An exposed β-strand poses a two-part chemical problem for a binder. Its backbone needs hydrogen-bond partners in the right register, while the side chains around it need a complementary surface. This site on the lactose phosphotransferase system repressor from Spiroplasma offered such a strand, next to a helix bearing aromatic, aliphatic and acidic groups. All structures and binding effects below were predicted by a model, and experiments might show something different.

Target sequence: MHRVERKNLLLSYLCKNSFHEMNHVLDFVNDYEISSTTARRDLKELEKEGIISMSYGGIHFLGLSNKACSIDLMHRNRNYDLKMIIANKANELIEPNDVLFVGSGSTCELFVSQITKPVKIVTNSLRILQLAKDNPNVQYHVLFGGKLRDKSQSFYGSFCEESLSLIQFAKVIISASNVDEEGYVYKSNEEEGRVELAALARVQTKILLVDSTKFNSVGFFKFTSLPTFTNIVTDKPEVFQTIASSAKVI

Starting minibinder: MKKIEDTMIIESNNEISEEEAKKLFEKAKEIFKRSVEKEKDGNYKFYIYKSKDGKLIVFLFIYEEKD

Predicted starting complex, target first:
């Protein structure tokens, strides 16, 4: 594993909590065949950069201040201003005590972070789960697990799809990687898309969060189409209005 | 040896009752059994973890095929 990949792996683990036991960090990296000697050297570099502080028996995560962390944040926060507009508009569509399925993706993540009404969240995304835990307005949260896709930190598979039946939810909120000129909606991964399709099939209120930069392009997996959704939330309604059939575009 | 693992995590701001946890566990276990695509006979293992404050519950379901 290249040094940059190893460092990003450590950061992805460390940023999830303010404090870590050394043995837990070493056990985590051991699953990726990183020796304890290598991991300790990498941690010492992170400490020198001011990202962590090592003390007796543990590691304190101090924050993201180095260039590698900045690049990751830039990729996740690409078009942040547009996604924030969408997140705030989407929050007008939820009501107190709603039970929401929330899909993976940075726009959905911003939506959860901006929730001010008391709600319950169910998801297949570890990142959504963590944001739900950190938001005091989310009263209850459930992760539908299965097989983990490390790249997206999302669960998939038939257990994940079928376990959706265990919790009643009223609204589905998901995002898209691309929307083409014909109104087809894309996801970056088919198996994760299948979980979200299963969630959509269980509710009447189907909300798509999509910024205008996603329009007029094709993606890897043709997931569904705009007529599936009851609501489309976007920064530029005029971009989607003519192809959004019966959906309420806001 | 083929091994299939699935998990479910439930976390609440309030303590989750023993009765609610048991109901969900039994239902999720049956879903896991149905979802396993078996090629050979094997063994099931089912685990439930509860935090001390009762606010976190984790289900772990495993199927291991025999050699």
């Amino acid at each position: 594993m290249h040094r940059v990949e190893r460092k990003n792996l450590l950061l992805s683990y460390l940023c999830k909590n303010s404090f870590h036991e050394m043995n837990h960090v070493l056990d985590f990296v051991n699953d990726y065949e990183i020796s304890s000697t290598t991991a300790r050297r990498d941690l010492k570099e992170l400490e020198k950069e001011g990202i962590i502080s090592m003390s007796y028996g543990g590691i304190h995560f101090l924050g993201l201040s180095n260039k590698a962390c900045s690049i990751d944040l830039m990729h996740r926060n690409r078009n942040y201003d547009l996604k924030m507009i969408i997140a705030n508009k989407a929050n007008e569509l939820i009501e107190p005590n709603d039970v929401l399925f929330v899909g993976s993706g940075s726009t959905c993540e911003l939506f959860v972070s901006q929730i001010t009404k008391p709600v319950k969240i169910v998801t297949n995304s570890l990142r959504i789960l963590q944001l739900a835990k950190d938001n005091p307005n989310v009263q209850y949260h459930v992760l539908f697990g299965g097989k983990l896709r490390d790249k997206s930190q999302s669960f998939y598979g038939s257990f994940c799809e079928e376990s959706l039946s265990l919790i009643q939810f009223a609204k589905v909120i998901i995002s898209a990687s691309n929307v083409d000129e014909e109104g087809y909606v894309y996801k970056s991964n088919e198996e994760e898309g299948r979980v979200e399709l299963a969630a959509l099939a269980r509710v009447q209120t189907k909300i798509l969060l999509v910024d205008s930069t996603k329009f007029n392009s094709v993606g890897f997996f043709k997931f569904t189409s705009l007529p599936t959704f009851t609501n489309i939330v976007t920064d530029k309604p005029e971009v989607f209005q003519t192809i959004a059939s019966s959906a309420k575009v806001i | 040896m083929k091994k299939i693992e699935d998990t479910m995590i439930i976390e609440s701001n309030n303590e989750i009752s023993e009765e609610e946890a048991k109901k969900l566990f039994e239902k999720a276990k049956e879903i896991f059994k149905r979802s396993v695509e078996k090629e050979k006979d094997g063994n099931y293992k089912f685990y439930i973890y509860k935090s001390k404050d009762g606010k976190l519950i984790v289900f772990l379901f495993i199927y291991e095929e025999k050699d």

The binder had 67 residues, so every residue numbered above 100 here belongs to the target. At the start, the binder's first strand and the following loop made backbone hydrogen bonds with target Gln139, His141, Leu143 and Gly145. Its helix lay against target Phe159, Glu162 and Leu166. Each mutant was built from and compared with the best design so far, called the reference.

## Mutant 1: positions 7 and 8

The mutations were threonine 7 to isoleucine and methionine 8 to isoleucine, both in the binder's first strand. Thr7 had shared a backbone hydrogen bond with target Gly145, and Met8 had rested against Val142, Phe144 and Leu166.

Predicted binding was improved, and this became the reference. The binder shifted: Ile7 kept the backbone bond, Ile8 touched Phe144 and Phe159, and Asn13 lost its hydrogen bond to the Val138 backbone. Isoleucine favors strand geometry and may have suited this partly nonpolar surface, though neither mutation was tested alone.

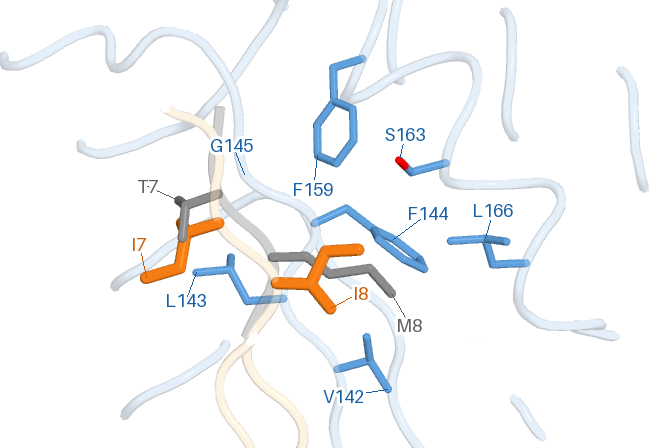
Threonine 7 to isoleucine and methionine 8 to isoleucine, with old side chains in gray, new ones in orange, and target residues including Phe144, Gly145 and Phe159 in blue. Throughout, dashed lines are the polar contacts of just the one model drawn; some don't hold up in repeat predictions, and the text doesn't count them.

## Mutant 2: positions 6 and 8

In the same strand, aspartate 6 to leucine was paired with isoleucine 8 to phenylalanine. Both old residues had touched target Phe159, and Ile8 had also reached Phe144.

The predicted effect was strongly negative, and the model could no longer place the binder reliably. A rigid ring at position 8 may have crowded the two target phenylalanines, but Leu6 could also have contributed.

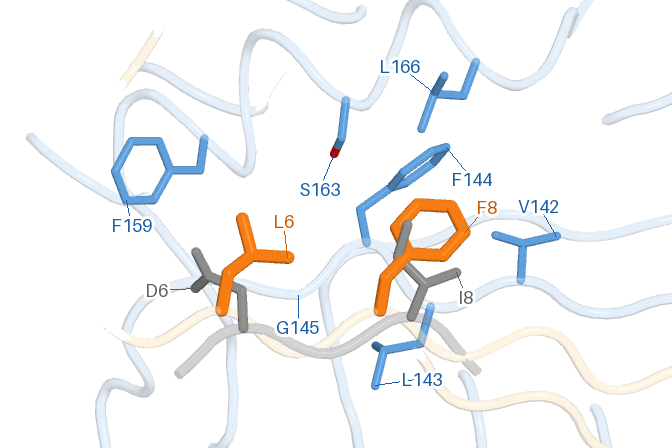
Aspartate 6 to leucine and isoleucine 8 to phenylalanine, near target Phe144, Phe159 and Leu166.

## Mutant 3: positions 9 and 24

This mutant combined isoleucine 9 to proline in the strand with leucine 24 to isoleucine in the helix. Ile9 had met target Leu143 through both packing and a backbone hydrogen bond, while Leu24 had touched Leu166 and Ile167.

The modelled interaction got much weaker, leaving no trustworthy arrangement to inspect. Proline lacks an amide hydrogen and fits poorly within a β-strand, so disrupted pairing was a likely cause, although the helix mutation was not ruled out.

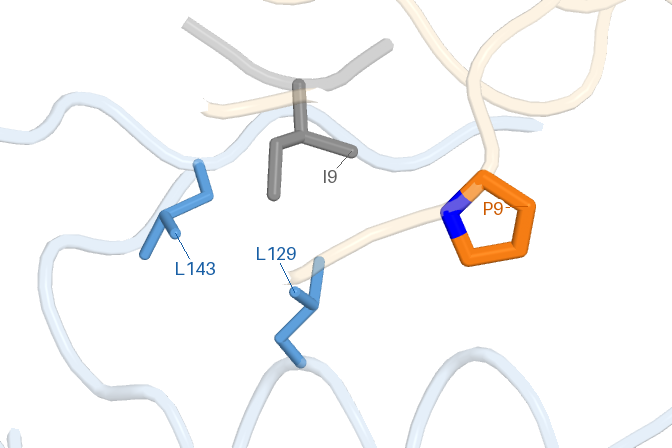
Isoleucine 9 to proline, laid onto the reference pose beside target Leu129 and Leu143.

## Mutant 4: positions 11, 12, 13 and 32

Four mutations came together: glutamate 11 to arginine, serine 12 to tyrosine, asparagine 13 to serine and phenylalanine 32 to isoleucine. Near the strand's end, Glu11 had formed a salt bridge with target Lys133 and hydrogen bonds with His141. Ser12 had touched Tyr140, loop residue Asn13 had paired with the Gln139 backbone, and helix residue Phe32 had met Phe159.

This was expected to be a far weaker binder, and its position on the target was uncertain. Arginine beside Lys133 would replace attraction with repulsion, one plausible cause among several.

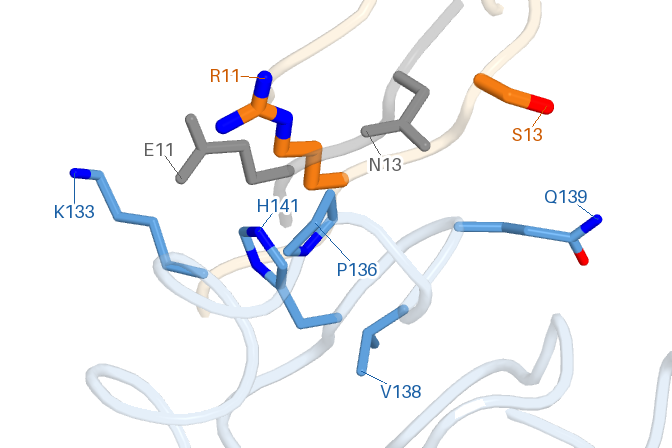
Glutamate 11 to arginine and asparagine 13 to serine, with target Lys133, Gln139 and His141.

## Mutant 5: positions 10, 13, 32 and 61

Next came isoleucine 10 to valine, asparagine 13 to aspartate, phenylalanine 32 to tryptophan and phenylalanine 61 to tryptophan. Ile10 had lain against target Tyr140 and Val142, and Asn13 against Gln139. Phe32 and Phe61, the latter on the binder's third strand, had both contacted Phe159.

Predicted binding was greatly reduced, and no dependable complex emerged. Two larger rings may have overfilled the space around Phe159, while valine offered less surface to the target strand.

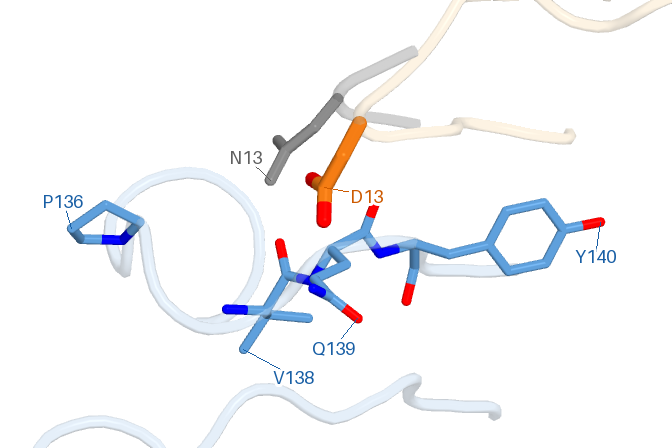
Asparagine 13 to aspartate, superimposed on the reference pose near target Val138, Gln139 and Tyr140.

## Mutant 6: positions 6 and 10

The strand received aspartate 6 to glutamate and isoleucine 10 to leucine. Asp6 had touched target Phe159, and Ile10 had covered Tyr140 and Val142.

The predicted effect was negative. Glu6 reached Gly146 as well as Phe159, but Leu10 only grazed His141 and Val142. Elsewhere, Ile8 lost Phe144 and Leu24 lost Ile167. Moving the side-chain branch at position 10 may have loosened the fit, even though leucine and isoleucine are the same size.

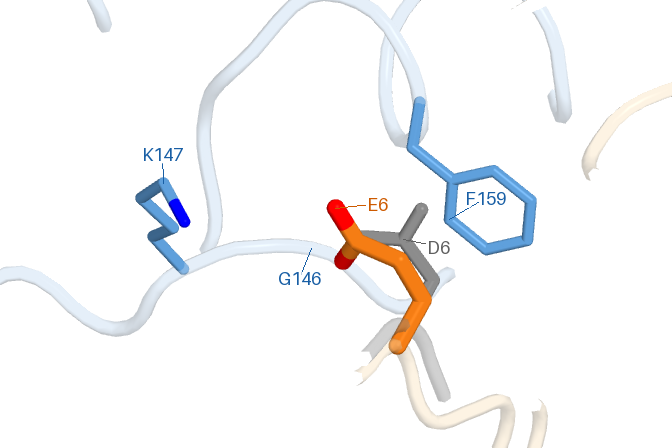
Aspartate 6 to glutamate near target Gly146, Lys147 and Phe159, with the old binder laid onto the new pose.

## Mutant 7: positions 6, 22, 34 and 41

This mutant carried aspartate 6 to phenylalanine, lysine 22 to glutamate, arginine 34 to aspartate and aspartate 41 to proline. Asp6 had touched target Phe159, and helix residue Arg34 had formed a salt bridge with Glu162. Neither Lys22 in the helix nor Asp41 in a loop had a lasting target contact.

The modelled interaction got stronger, and all four mutations passed into the new reference. Phe6 lay across Gly146, Lys147 and Phe159, and Ala28 gained contact with Leu166, although Ile8 lost Phe144. Asp34 only brushed Glu162, while Glu22 and Pro41 stayed off the interface. The new ring's broader packing may have outweighed the lost salt bridge, but its contribution was not isolated.

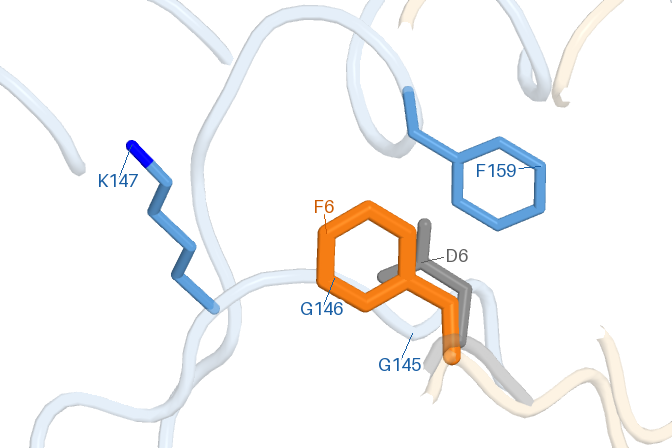
Aspartate 6 to phenylalanine, beside target Gly146, Lys147 and Phe159.

## Mutant 8: positions 5 and 32

Glutamate 5 to proline accompanied phenylalanine 32 to isoleucine. Glu5, early in the strand, had made only glancing contact with target Gly146, whereas Phe32 had leaned on Phe159.

Predicted binding was sharply reduced, with no well-defined docking. Proline may have distorted the strand, and isoleucine would have removed an aromatic partner of Phe159.

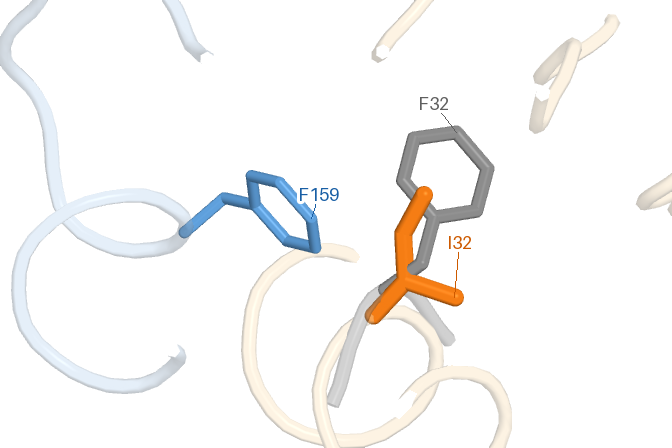
Phenylalanine 32 to isoleucine, next to target Phe159.

## Mutant 9: positions 20 and 31

Both mutations lay in the helix: glutamate 20 to arginine and isoleucine 31 to alanine. Glu20 had skimmed target Tyr140, while Ile31 had spanned Phe159, Glu162 and Leu166.

The result was expected to be a much weaker binder, and the model did not settle on a placement. Alanine was probably too short to bridge successive turns of the target helix, though the charge reversal could also have mattered.

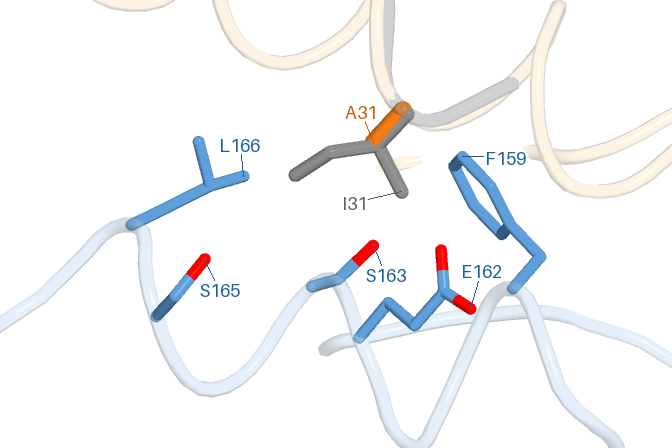
Isoleucine 31 to alanine, overlaid on the reference pose with target Phe159, Glu162 and Leu166.

## Mutant 10: positions 11, 20, 24 and 61

The mutations were glutamate 11 to leucine, glutamate 20 to aspartate, leucine 24 to isoleucine and phenylalanine 61 to isoleucine. Glu11 had engaged target Lys133 and His141, and Glu20 had just reached Tyr140. Leu24 had sat against Leu166 and Ile167, and Phe61 against Phe159.

A large negative effect was predicted, and the binding geometry was unresolved. Leucine could not have kept the salt bridge to Lys133, and reshaping two hydrophobic contacts may have added to the cost.

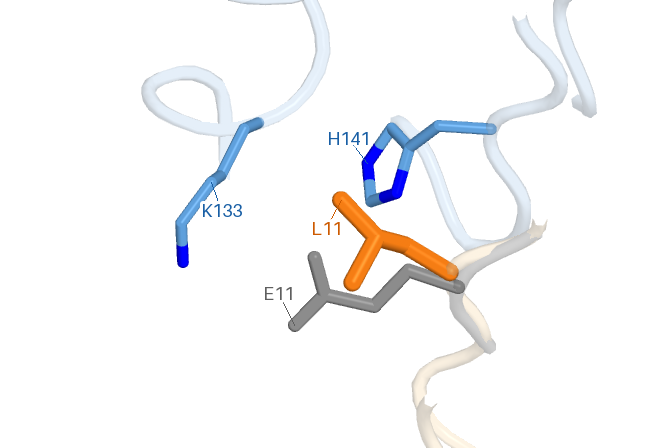
Glutamate 11 to leucine, with target Lys133 and His141.

## Mutant 11: positions 9 and 13

Isoleucine 9 to glycine was combined with asparagine 13 to tyrosine. Ile9 had contacted target Leu143 and Asn13 had contacted Gln139, each with a backbone hydrogen bond.

The modelled interaction got far weaker, and no reliable contacts could be read. Glycine can still make backbone bonds, but its flexibility and missing side chain probably undermined the strand. Tyrosine may also have fitted the loop poorly.

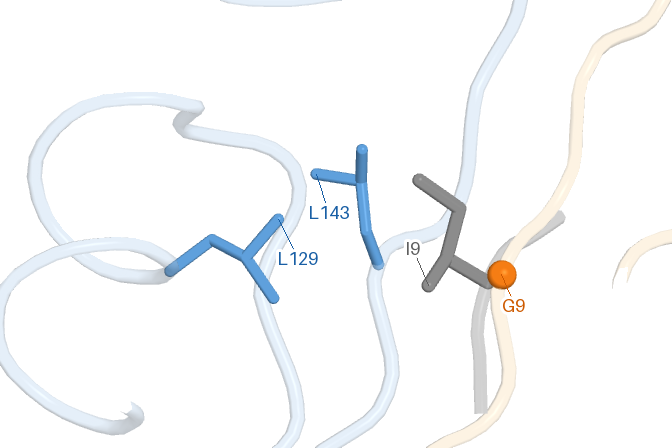
Isoleucine 9 to glycine, placed on the reference pose near target Leu129 and Leu143.

## Mutant 12: positions 6 and 20

Here phenylalanine 6 to leucine came with glutamate 20 to glycine. Phe6 had covered target Gly146, Lys147 and Phe159, while Glu20 had lightly touched Tyr140.

Predicted binding was heavily reduced, and the binder's location became uncertain. Leucine may have been a poor substitute for the flat ring, or glycine may have destabilized the binder's helix.

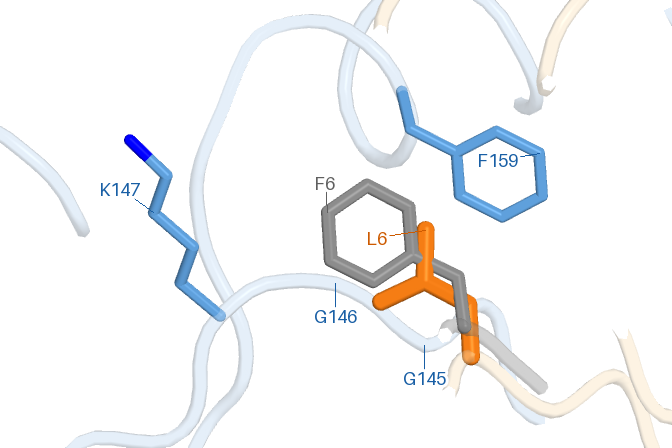
Phenylalanine 6 to leucine, near target Gly146, Lys147 and Phe159.

## Mutant 13: positions 20 and 35

The helix received glutamate 20 to leucine and serine 35 to threonine. Glu20 had grazed target Tyr140, and Ser35 had sat against Ser158 and Phe159.

The predicted effect was strongly negative. Yet Thr35 kept the same partners, and Leu20 merely gave up a marginal contact. The contacts did not explain a loss this large.

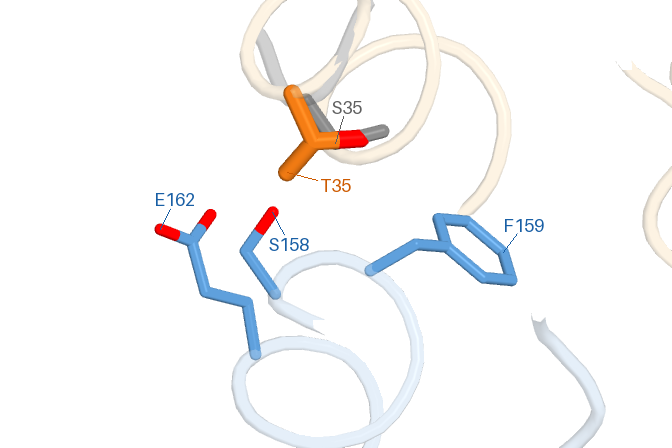
Serine 35 to threonine, with target Ser158, Phe159 and Glu162.

## Mutant 14: positions 34 and 58

Aspartate 34 to arginine, a return to the starting residue, was paired with valine 58 to arginine in the third strand. Asp34 had been at the fringe of target Glu162, and Val58 had made no persistent target contact.

This was expected to be a stronger binder, and it became the reference. Arg34 regained its salt bridge with Glu162, while Arg58 found no steady partner on the target. Replacing like charges with an attractive pair was the simplest explanation, although an indirect effect of Arg58 remained possible.

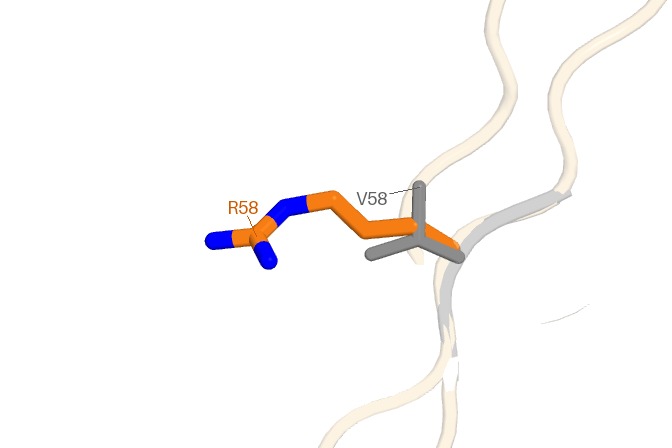
Valine 58 to arginine, with no target residue close enough to be drawn.

## Mutant 15: positions 9 and 28

This mutant carried isoleucine 9 to tyrosine and alanine 28 to aspartate. Ile9 had paired with target Leu143, and Ala28 in the helix had touched Leu166.

Predicted binding was greatly reduced, without a credible bound arrangement. A carboxylate pressed against leucine would shed water with little compensation, and tyrosine may have been too bulky beside Leu143.

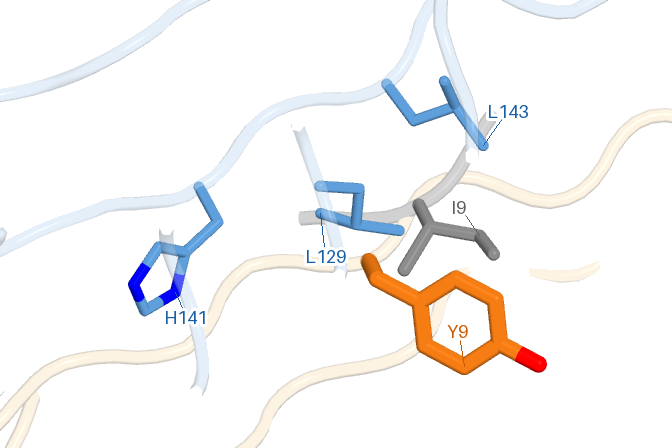
Isoleucine 9 to tyrosine, beside target Leu129, His141 and Leu143.

## Mutant 16: positions 6 and 12

The strand mutations were phenylalanine 6 to methionine and serine 12 to glutamate. Phe6 had rested on target Gly146, Lys147 and Phe159, and Ser12 on Tyr140.

The modelled interaction got much weaker. Met6 retained Gly146 and Phe159 but lost Lys147, and Glu12 touched His141 instead of Tyr140. Poorer packing at both ends of the paired strand was a possible reason.

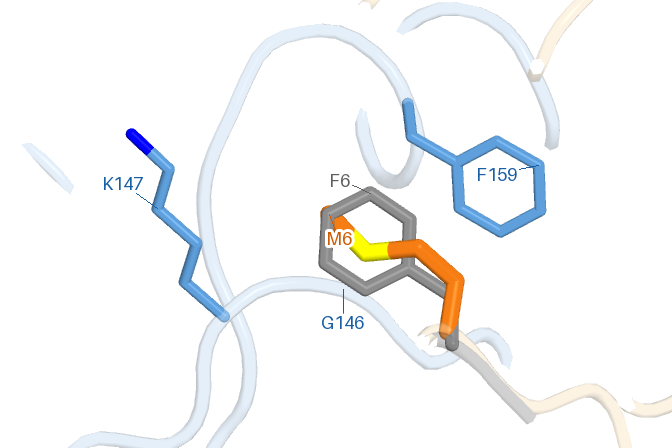
Phenylalanine 6 to methionine, with target Gly146, Lys147 and Phe159.

## Mutant 17: positions 6, 10, 27 and 32

Phenylalanine 6 to leucine and isoleucine 10 to valine were joined by lysine 27 to phenylalanine and phenylalanine 32 to leucine. Both old phenylalanines had contacted target Phe159. Ile10 had met Tyr140 and Val142, and helix residue Lys27 had lain along Leu166.

The predicted effect was negative and large, and the model could not orient the binder with confidence. Three hydrophobic side chains shrank at once, which may have left gaps that a new ring at position 27 could not fill.

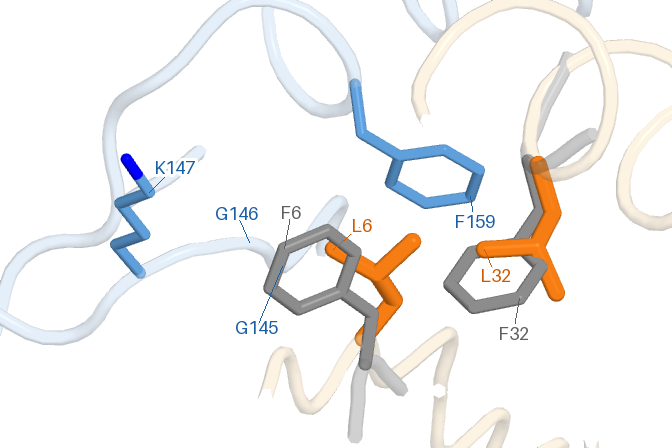
Phenylalanine 6 to leucine and phenylalanine 32 to leucine, near target Gly146, Lys147 and Phe159.

## Mutant 18: positions 31 and 32

Neighboring helix residues changed: isoleucine 31 to leucine and phenylalanine 32 to serine. Ile31 had touched target Phe159, Glu162 and Leu166, and Phe32 had touched Phe159.

Predicted binding was steeply reduced. Both new residues kept those partners and Ile7 gained Phe155, but Phe6 lost Lys147 and Ala28 lost Leu166. Serine probably buried much less of Phe159 than a ring did, and leucine may have altered how the helices met.

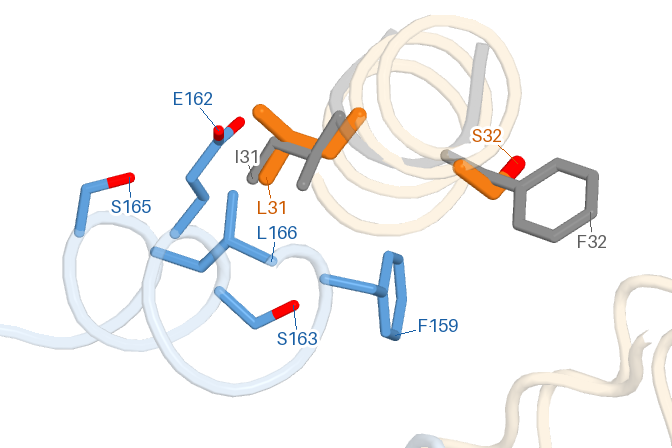
Isoleucine 31 to leucine and phenylalanine 32 to serine, with target Phe159, Glu162 and Leu166.

## What the predictions favored

The best design overall was mutant 14, which was expected to be a far stronger binder than the start. It differed by Phe6, Ile7, Ile8, Glu22, Pro41 and Arg58, of which only the first three made steady target contacts.

Final sequence: MKKIEFIIIIESNNEISEEEAEKLFEKAKEIFKRSVEKEKPGNYKFYIYKSKDGKLIRFLFIYEEKD

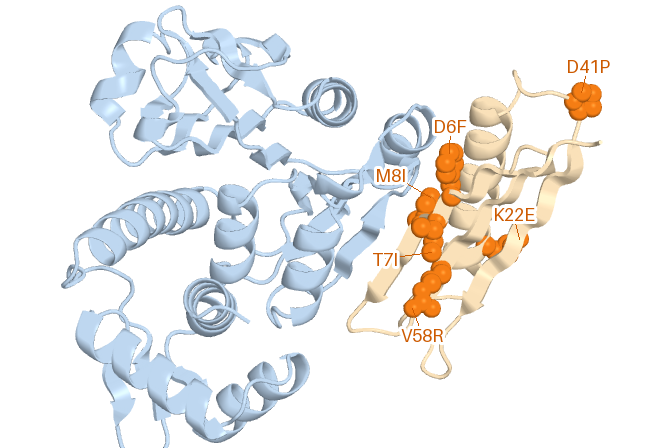
The whole final complex, with the target in pale blue, the binder in pale orange and side chains that differ from the start as orange spheres.

Every mutant carried several mutations, so preferences at single positions remained inferences. The predictions favored a regular strand and adjoining loop whose backbone, at binder positions 7, 9, 11 and 13, paired with target Gly145, Leu143, His141 and Gln139. Isoleucines suited positions 7 to 10, with a small serine at 12 beside Tyr140.

They also favored enclosing target Phe159 with phenylalanines at 6, 32 and 61, isoleucines at 8 and 31, and serine at 35. Target Leu166 was covered by Leu24, Lys27, Ala28 and Ile31. Complementary charges completed the interface, with glutamate at 11 facing Lys133 and arginine at 34 facing Glu162.

The predictions argued against proline or glycine in the pairing strand, an acid beside Leu166, loss of the acid at 11, and smaller or bulkier replacements for the rings around Phe159. Even mutants built from conservative swaps fared worse, suggesting that this site needed matching side-chain shape as well as hydrophobicity.